Interviewer: The surface this binder covers is a mostly helical patch on a lysozyme from Acinetobacter, where leucines lie among polar and charged side chains. The binder is a nanobody, numbered sequentially along its chain.

Target: MYLKYMVSDLKKFEAAVNKVTVALNQNQFDALVSLTYNIGTGAFSDSTLLKKLNSGDYKGAAVQFDVWVKAGGKRMQGLVNRRALERKLFEKAV

Starting binder: QVQLVESGGGLVQAGGSLRLSCAASGRTLSIQGTGWFRQAPGKEREFVAAINRSGGSTYYADSVKGRFTISRDNAKNTVYLQMNSLKPEDTAVYYCAASIFDSDLYGELWFYLYWGQGTQVTVSS

Predicted structure:
């Protein structure tokens, strides 16, 4: 059941990332989908990351991955590690 | 997007063998590693095996070491899980999953972005 959820929900998160108004390479797209899946489409849509990205500030957007590191108000090392991998992918040349 | 389709599941007697396949399609160049997980009724999904993109690194859960072998055929965009000496406790739905990250966190569920629908493996005594 929840595996069908994961397959279906990826389309939802891909759709959210497809609304970005600037060009994305394959690495940037995948990194944003991974982030959006974890933080949710609402949080992504309201994020400073998206605002910077849509203004053409790719470097500023990359930094914004690092802000999404809390669960239940606590900084979680697992989220820090995940954000670092996502940011590294976002910054990776194609 | 990446799509993963598992095949090769079925009913087999204890001591028998099955080979599972995970065929990838779509933007397969983004895949950096592929893993197999399984979930038995009433249990949490657990790591079984993983292989990196080049095939140079493989990883196995202790419960399957020596019995299962993961391999890949990059020309076919397919990863295989050869399951030998099957036991009733191997009964589960088996899922393949693909990661976009070049890292060694193969046992972590969040490490994998793309997941297949699963294939049932049933090992009778």
């Amino acid at each position: 059941m929840y595996l069908k959820y994961m397959v279906s929900d990826l389309k939802k998160f891909e759709a959210a990332v497809n609304k970005v108004t600037v060009a994305l390479n394959q690495n940037q797209f995948d990194a944003l989908v991974s982030l959006t899946y974890n933080i949710g489409t609402g949080a992504f849509s309201d994020s400073t990351l998206l605002k910077k990205l849509n203004s053409g500030d790719y470097k500023g957007a990359a930094v914004q991955f690092d802000v999404w590191v809390k669960a239940g108000g606590k900084r979680m090392q697992g989220l820090v590690n995940r954000r670092a991998l996502e940011r590294k992918l976002f910054e990776k040349a194609v | 997007q990446v799509q993963l389709v598992e095949s090769g599941g079925g009913l087999v007697q204890a001591g028998g063998s099955l080979r599972l396949s995970c065929a990838a399609s779509g933007r397969t160049l983004s895949i950096q590693g592929t893993g197999w997980f399984r979930q038995a009724p009433g249990k949490e999904r657990e790591f079984v095996a993983a292989i990196n993109r080049s095939g140079g690194s493989t990883y196995y859960a202790d419960s399957v070491k020596g019995r299962f072998t993961i391999s890949r055929d990059n020309a076919k965009n397919t990863v295989y899980l050869q399951m030998n000496s099957l036991k009733p406790e191997d009964t589960a739905v088996y899922y393949c999953a693909a990661s976009i990250f070049d890292s060694d966190l193969y046992g972590e569920l969040w490490f994998y972005l793309y997941w297949g629908q699963g294939t049932q493996v049933t090992v009778s005594s």

How do the two meet?

Designer: Mainly through the binder's CDR3 loop, which lies against target residues including Leu10, Asp30, Arg82, Leu85 and Leu89. CDR1 reaches the target's Gln26 and Asp30. Every structure and outcome here comes from computer prediction, with nothing measured in an assay.

Interviewer: The first step is p.Leu29Gly in CDR1. Is it predicted to strengthen or weaken the complex?

Designer: Neither, so the starting design remains the current lead. Leu29 has no steady contact with the target, which may explain why it is dispensable. The variant's pose is uncertain, though, so I would read little into this.

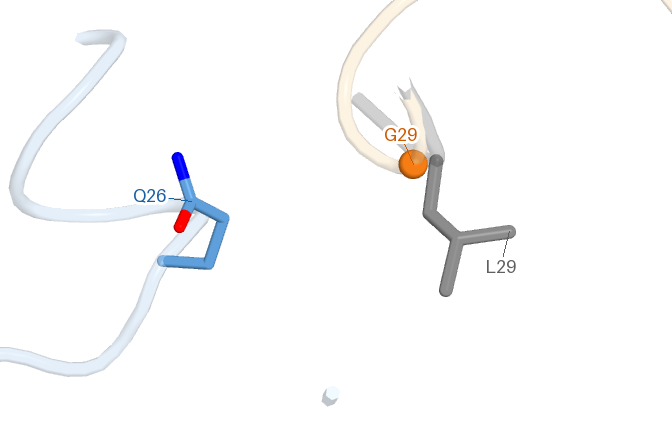
The binder's p.Leu29Gly with target Gln26; in the close-ups, old side chains are gray, new ones orange and target residues blue. Throughout, dashed lines are the polar contacts of just the one model drawn; the text follows the consensus of the predictions, so the two can differ.

Interviewer: In CDR3, does p.Leu105Phe loosen or tighten the modelled grip?

Designer: It tightens it, and this becomes the current lead. Leucine only grazes the target's Leu85, whereas phenylalanine rests against both Leu85 and Asn81. The pose shifts, also bringing the binder's Trp110 to Asn81 and Phe111 to Leu85. The gain may come from that resettling as much as from the broader ring.

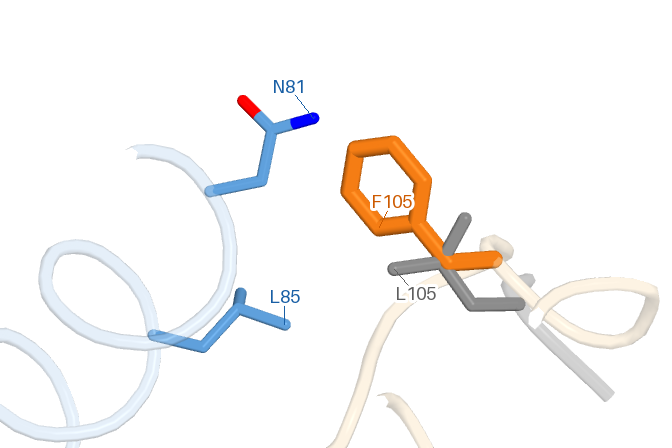
The binder's p.Leu105Phe with target Asn81 and Leu85.

Interviewer: Take p.Arg27Lys and p.Ser30Leu in CDR1, with p.Ser103Thr and p.Trp110Met in CDR3. Is that combination neutral?

Designer: No, it is predicted to be highly detrimental, and no reliable pose emerges. In the current lead, Arg27 hydrogen-bonds to the target's Gln26 and forms a salt bridge with Asp30, which Ser30 just brushes. Ser103 touches target Leu85, and Trp110 spans Asn81, Arg82 and Leu85. Losing that large ring is a plausible cause, but the replacements can't be judged separately.

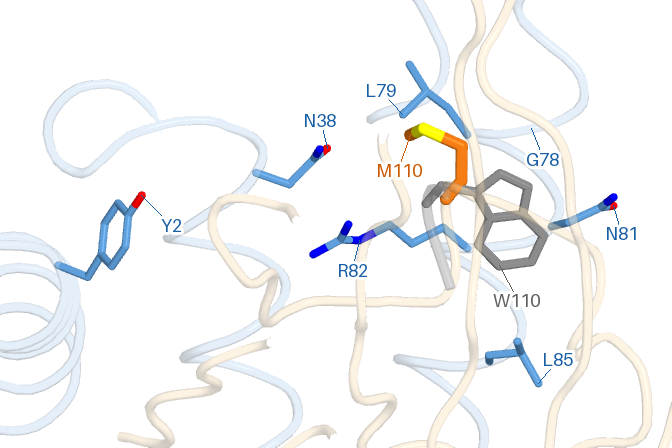
The binder's p.Trp110Met with nearby target residues, including Asn81, Arg82 and Leu85.

Interviewer: Does p.Phe101Lys in CDR3 raise, lower or preserve predicted binding?

Designer: It lowers it sharply. Phe101 lies across the target's Leu85, Glu86 and Leu89, and the lysine variant can't be placed with confidence. A lysine might seem a good partner for Glu86, but I infer that covering the leucines with a nonpolar ring matters more.

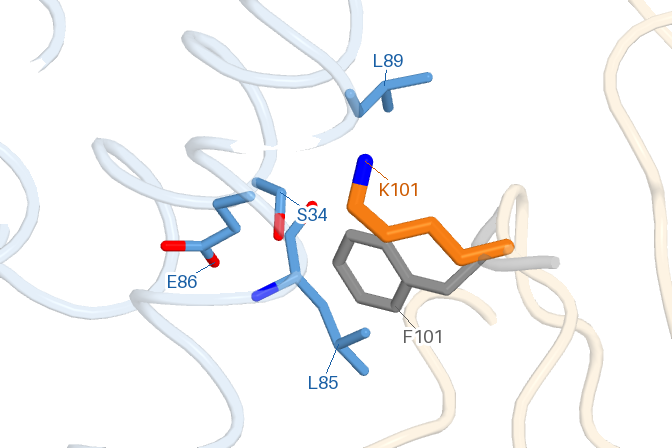
The binder's p.Phe101Lys, laid onto the earlier design's pose, with target Ser34, Leu85, Glu86 and Leu89.

Interviewer: Suppose I'm considering ordering p.Ile100Lys, next door. Should I expect better or worse binding than the current lead?

Designer: About the same is expected, so the lead stands. Isoleucine sits against the target's Asp30 and Leu89. Lysine keeps Leu89, forms a salt bridge with Asp30 and hydrogen-bonds to Asn27. As the pose moves, the binder's Tyr114 gains a hydrogen bond to Asp30 and Trp115 reaches Leu3, but its Trp110, Phe111 and Leu113 leave Asn81, Leu85 and Leu10, respectively. Gains and losses seem to cancel.

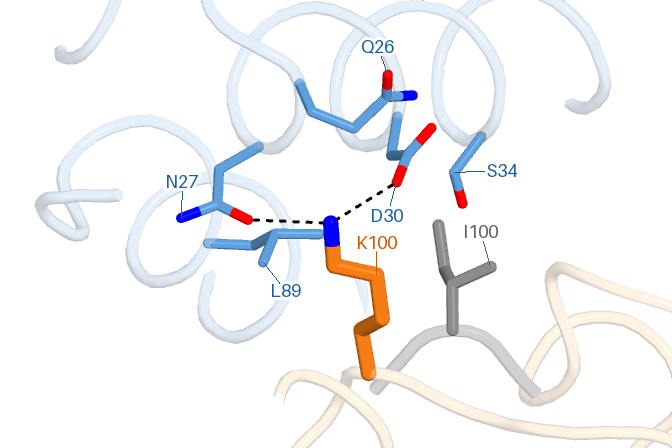
The binder's p.Ile100Lys with target Gln26, Asn27, Asp30, Ser34 and Leu89.

Interviewer: Would p.Ile100Pro strengthen or weaken the complex?

Designer: It strengthens the predicted complex and is carried forward. Proline keeps the contact with target Leu89 and gives up Asp30. In the shifted pose, the binder's Phe101 reaches Ser34, while Leu113 moves from Leu10 to Asp30 and Tyr114 hydrogen-bonds to that aspartate. Phe105 and Trp110 lose Asn81. Proline is compact and restricts the backbone, so it may hold the loop in a shape that suits its neighbours.

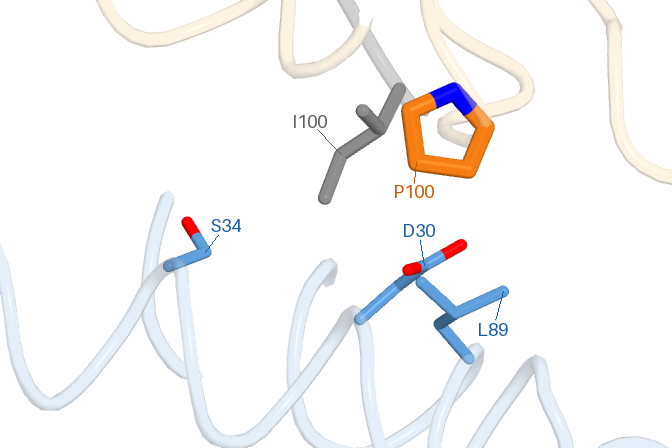
The binder's p.Ile100Pro with target Asp30, Ser34 and Leu89.

Interviewer: What does p.Pro100Trp then do to the grip?

Designer: The modelled grip is far weaker. Proline's contact with target Leu89 gives way to a complex with no dependable pose. Tryptophan is probably too bulky here, and it also removes proline's restraint on the backbone.

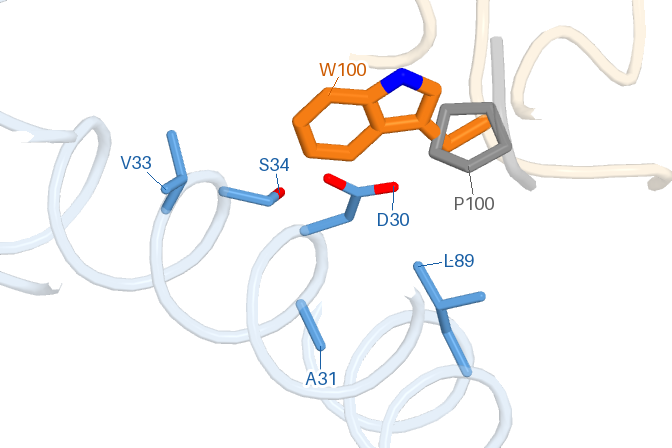
The binder's p.Pro100Trp with target Asp30, Ala31, Val33, Ser34 and Leu89.

Interviewer: Is p.Phe105Asp a neutral change?

Designer: Yes, predicted binding is essentially unchanged, and the lead keeps phenylalanine. The ring lies on target Leu85, which aspartate hardly reaches. Phe105 has already lost Asn81 in this pose, so perhaps it now contributes little. A replacement that helps at one step need not stay essential.

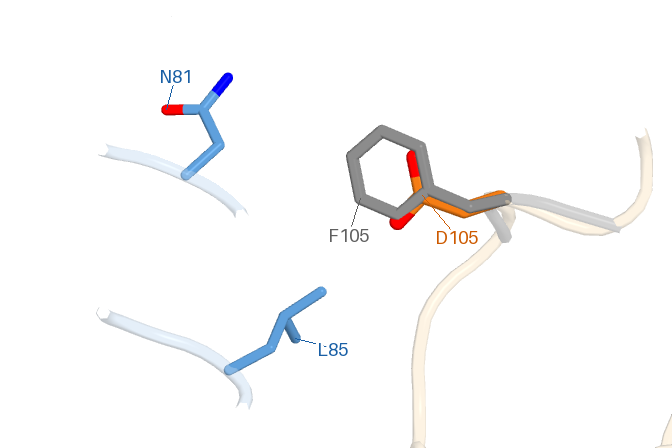
The binder's p.Phe105Asp with target Asn81 and Leu85.

Interviewer: Does p.Ser103Ala, also in CDR3, raise, lower or preserve binding?

Designer: It preserves predicted binding, and serine stays. Both small side chains touch the target's Leu85, which suggests the hydroxyl adds little.

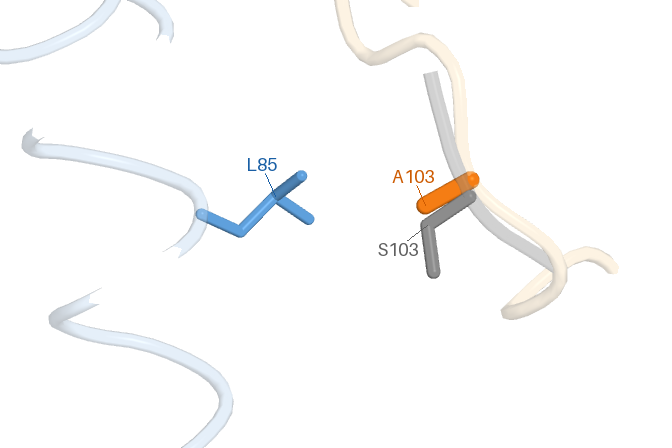
The binder's p.Ser103Ala with target Leu85.

Interviewer: If I ordered p.Pro100Leu, would it be expected to bind better or worse than the current lead?

Designer: Worse, by the prediction. Leucine contacts target Asp30 instead of Leu89. The binder's Phe105 regains Asn81 and Leu113 regains Leu10, but Phe101 loses Ser34 and Tyr114 no longer lies against Asp30. This partly undoes the arrangement that comes with proline, so being nonpolar is apparently not enough here.

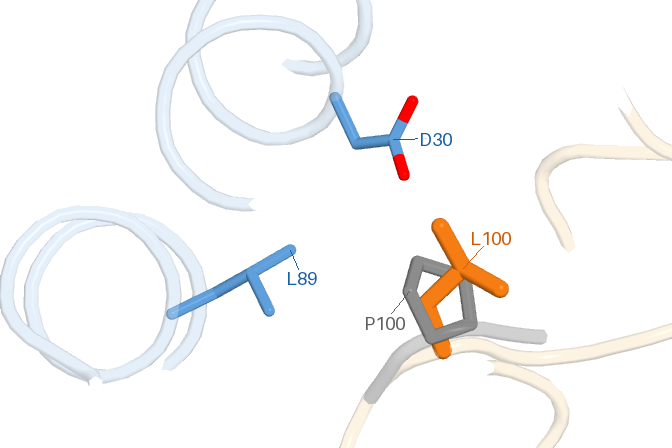
The binder's p.Pro100Leu with target Asp30 and Leu89.

Interviewer: Does p.Phe111Tyr in CDR3 strengthen or weaken the complex?

Designer: It strengthens it in the prediction, giving a new current lead. Phe111 has no persistent target contact in this pose, while tyrosine settles against Leu85. The hydroxyl makes no evident hydrogen bond to the target, but it may help position the ring at a partly exposed edge.

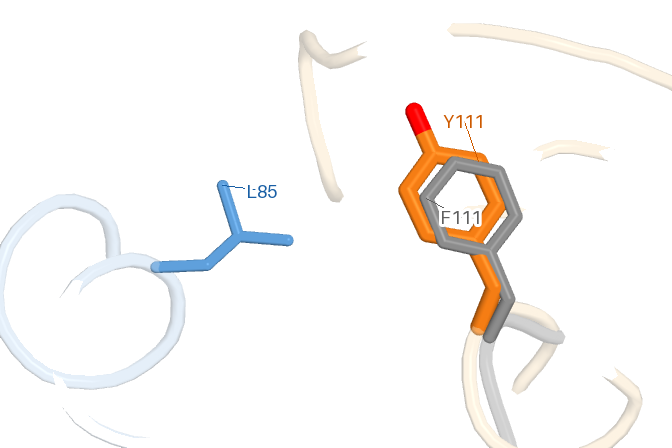
The binder's p.Phe111Tyr with target Leu85.

Interviewer: Back in CDR1, does p.Gln32Lys loosen or tighten the grip?

Designer: It loosens the predicted grip. Glutamine lightly touches the target's Lys92, and the replacement puts another positive charge close to it. Repulsion is the likely cost, and new contacts from the binder's Phe105 to Asn81 and Leu113 to Val33 don't compensate.

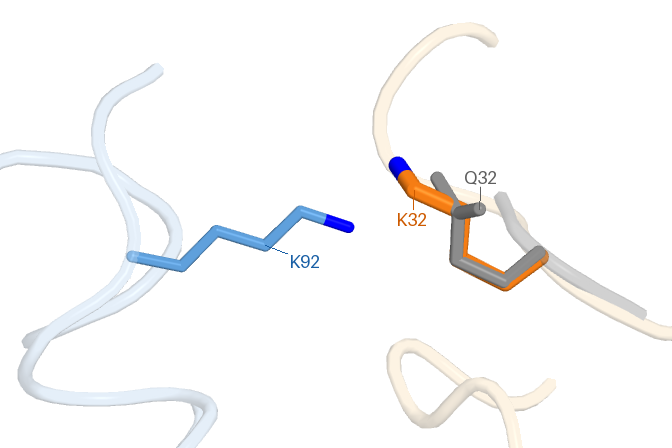
The binder's p.Gln32Lys with target Lys92.

Interviewer: Is it neutral to combine p.Arg27Gly with p.Phe101Asn, p.Leu109Met and p.Tyr114Ile in CDR3?

Designer: No, predicted binding falls steeply, leaving no trustworthy pose. In the lead, Arg27 hydrogen-bonds to target Gln26 and Tyr114 to Asp30, and neither new side chain can do that. Phe101 covers Ser34, Leu85, Glu86 and Leu89, while Leu109 only skims Met6. Losing Phe101 is a suspect, given the lysine result, but this step doesn't isolate it.

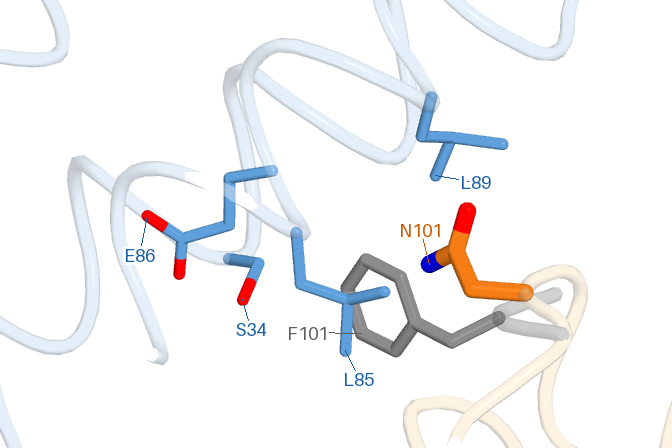
The binder's p.Phe101Asn, laid onto the earlier design's pose, with target Ser34, Leu85, Glu86 and Leu89.

Interviewer: Do p.Arg27Asn, p.Ser30His, p.Pro100Arg and p.Ser103Ile together raise, lower or preserve binding?

Designer: They lower predicted binding greatly, and the pose is unresolved. The lead has Arg27 and, faintly, Ser30 at the target's Gln26, Pro100 against Asp30 and Leu89, and Ser103 on Leu85. Larger side chains at several of these positions could crowd the interface. Positive charge at 100 is an unconvincing explanation by itself, since lysine is tolerated in an earlier lead.

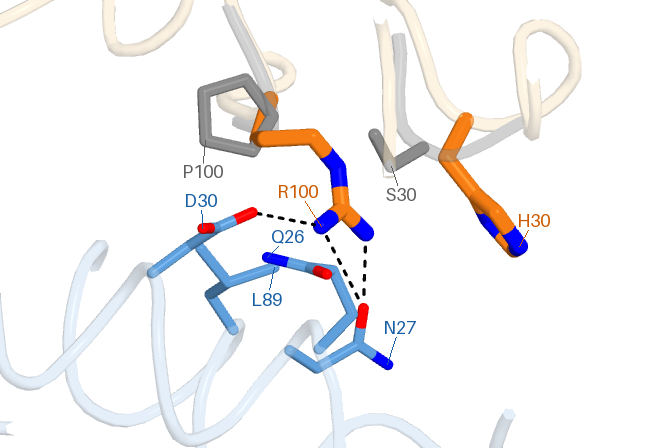
The binder's p.Pro100Arg and p.Ser30His with target Gln26, Asn27, Asp30 and Leu89.

Interviewer: Before I order p.Trp110Asp, is it expected to bind better or worse than the current lead?

Designer: Far worse, with no convincing pose predicted. Trp110 lies against the target's Arg82 and Leu85. Aspartate could in principle pair with the arginine, but it can't cover either side chain as a broad ring does. As with Phe101, packing appears to be worth more than a possible charge pair.

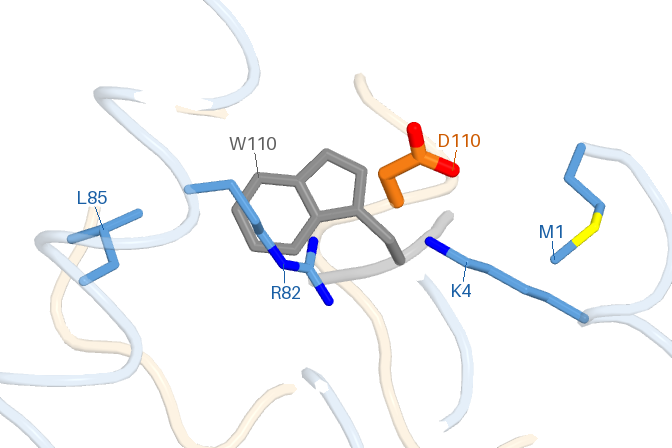
The binder's p.Trp110Asp with target Met1, Lys4, Arg82 and Leu85.

Interviewer: Do p.Leu29Ser and p.Gly33Ala in CDR1, with p.Ser103Gly and p.Tyr106Phe in CDR3, strengthen or weaken the complex?

Designer: They strengthen the modelled complex, and all are kept. Binder positions 29, 33 and 106 make no steady target contact before or after, and Gly103 touches Leu85 less than serine does. The binder's Phe105 regains Asn81, and Pro100 leaves Asp30. These contacts don't explain the gain. Loop shape might, but no single replacement can take the credit.

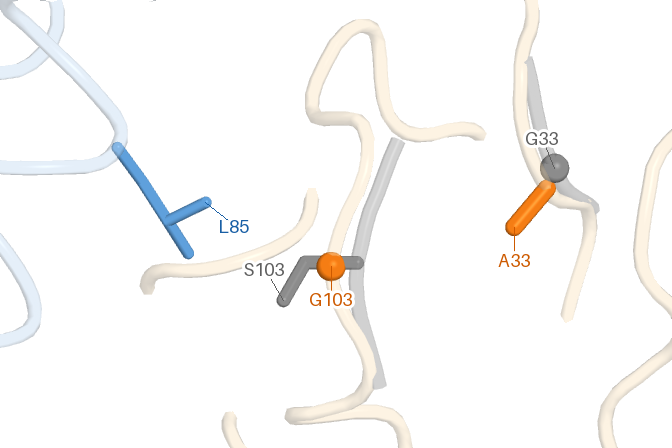
The binder's p.Ser103Gly and p.Gly33Ala with target Leu85.

Interviewer: Which design is best overall?

Designer: That last one, which has a confidently modelled interface and is predicted to bind far better than the start. It carries p.Leu29Ser, p.Gly33Ala, p.Ile100Pro, p.Ser103Gly, p.Leu105Phe, p.Tyr106Phe and p.Phe111Tyr.

Final binder: QVQLVESGGGLVQAGGSLRLSCAASGRTSSIQATGWFRQAPGKEREFVAAINRSGGSTYYADSVKGRFTISRDNAKNTVYLQMNSLKPEDTAVYYCAASPFDGDFFGELWYYLYWGQGTQVTVSS

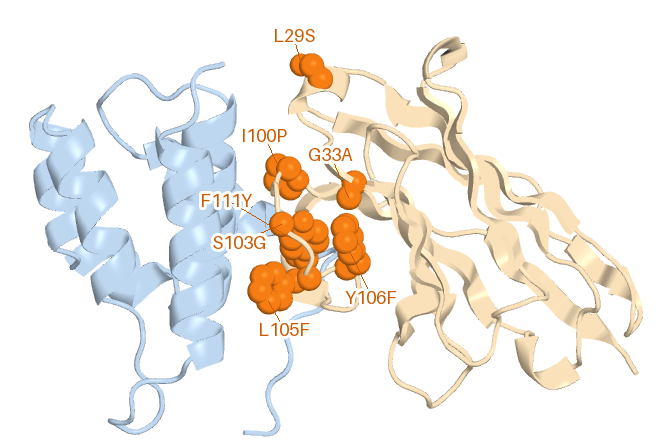
The whole final complex, with the target pale blue, the binder pale orange and side chains that differ from the start as orange spheres.

Interviewer: So what does this target want from a binder?

Designer: The predictions favor aromatic rings around the target's Leu85. The binder's Phe101, which also covers Glu86 and Leu89, and Trp110, which also covers Arg82, have the clearest support. Tyrosine is preferred to phenylalanine at 111, while 105 is more forgiving. At binder position 100, beside target Leu89, proline does best of those tried, and small side chains suit 103.

Around that core, the binder's Tyr114 hydrogen-bonds to Asp30, Leu113 meets Asp30 and Ser34, Arg27 rests on Gln26, Asp102 pairs with Lys88, and framework Trp115 touches Val7. None of these is tested alone.

The predictions argue against trading the rings at 101 and 110 for charges, replacing Pro100 with leucine or tryptophan, or putting a positive charge at 32, near the target's Lys92.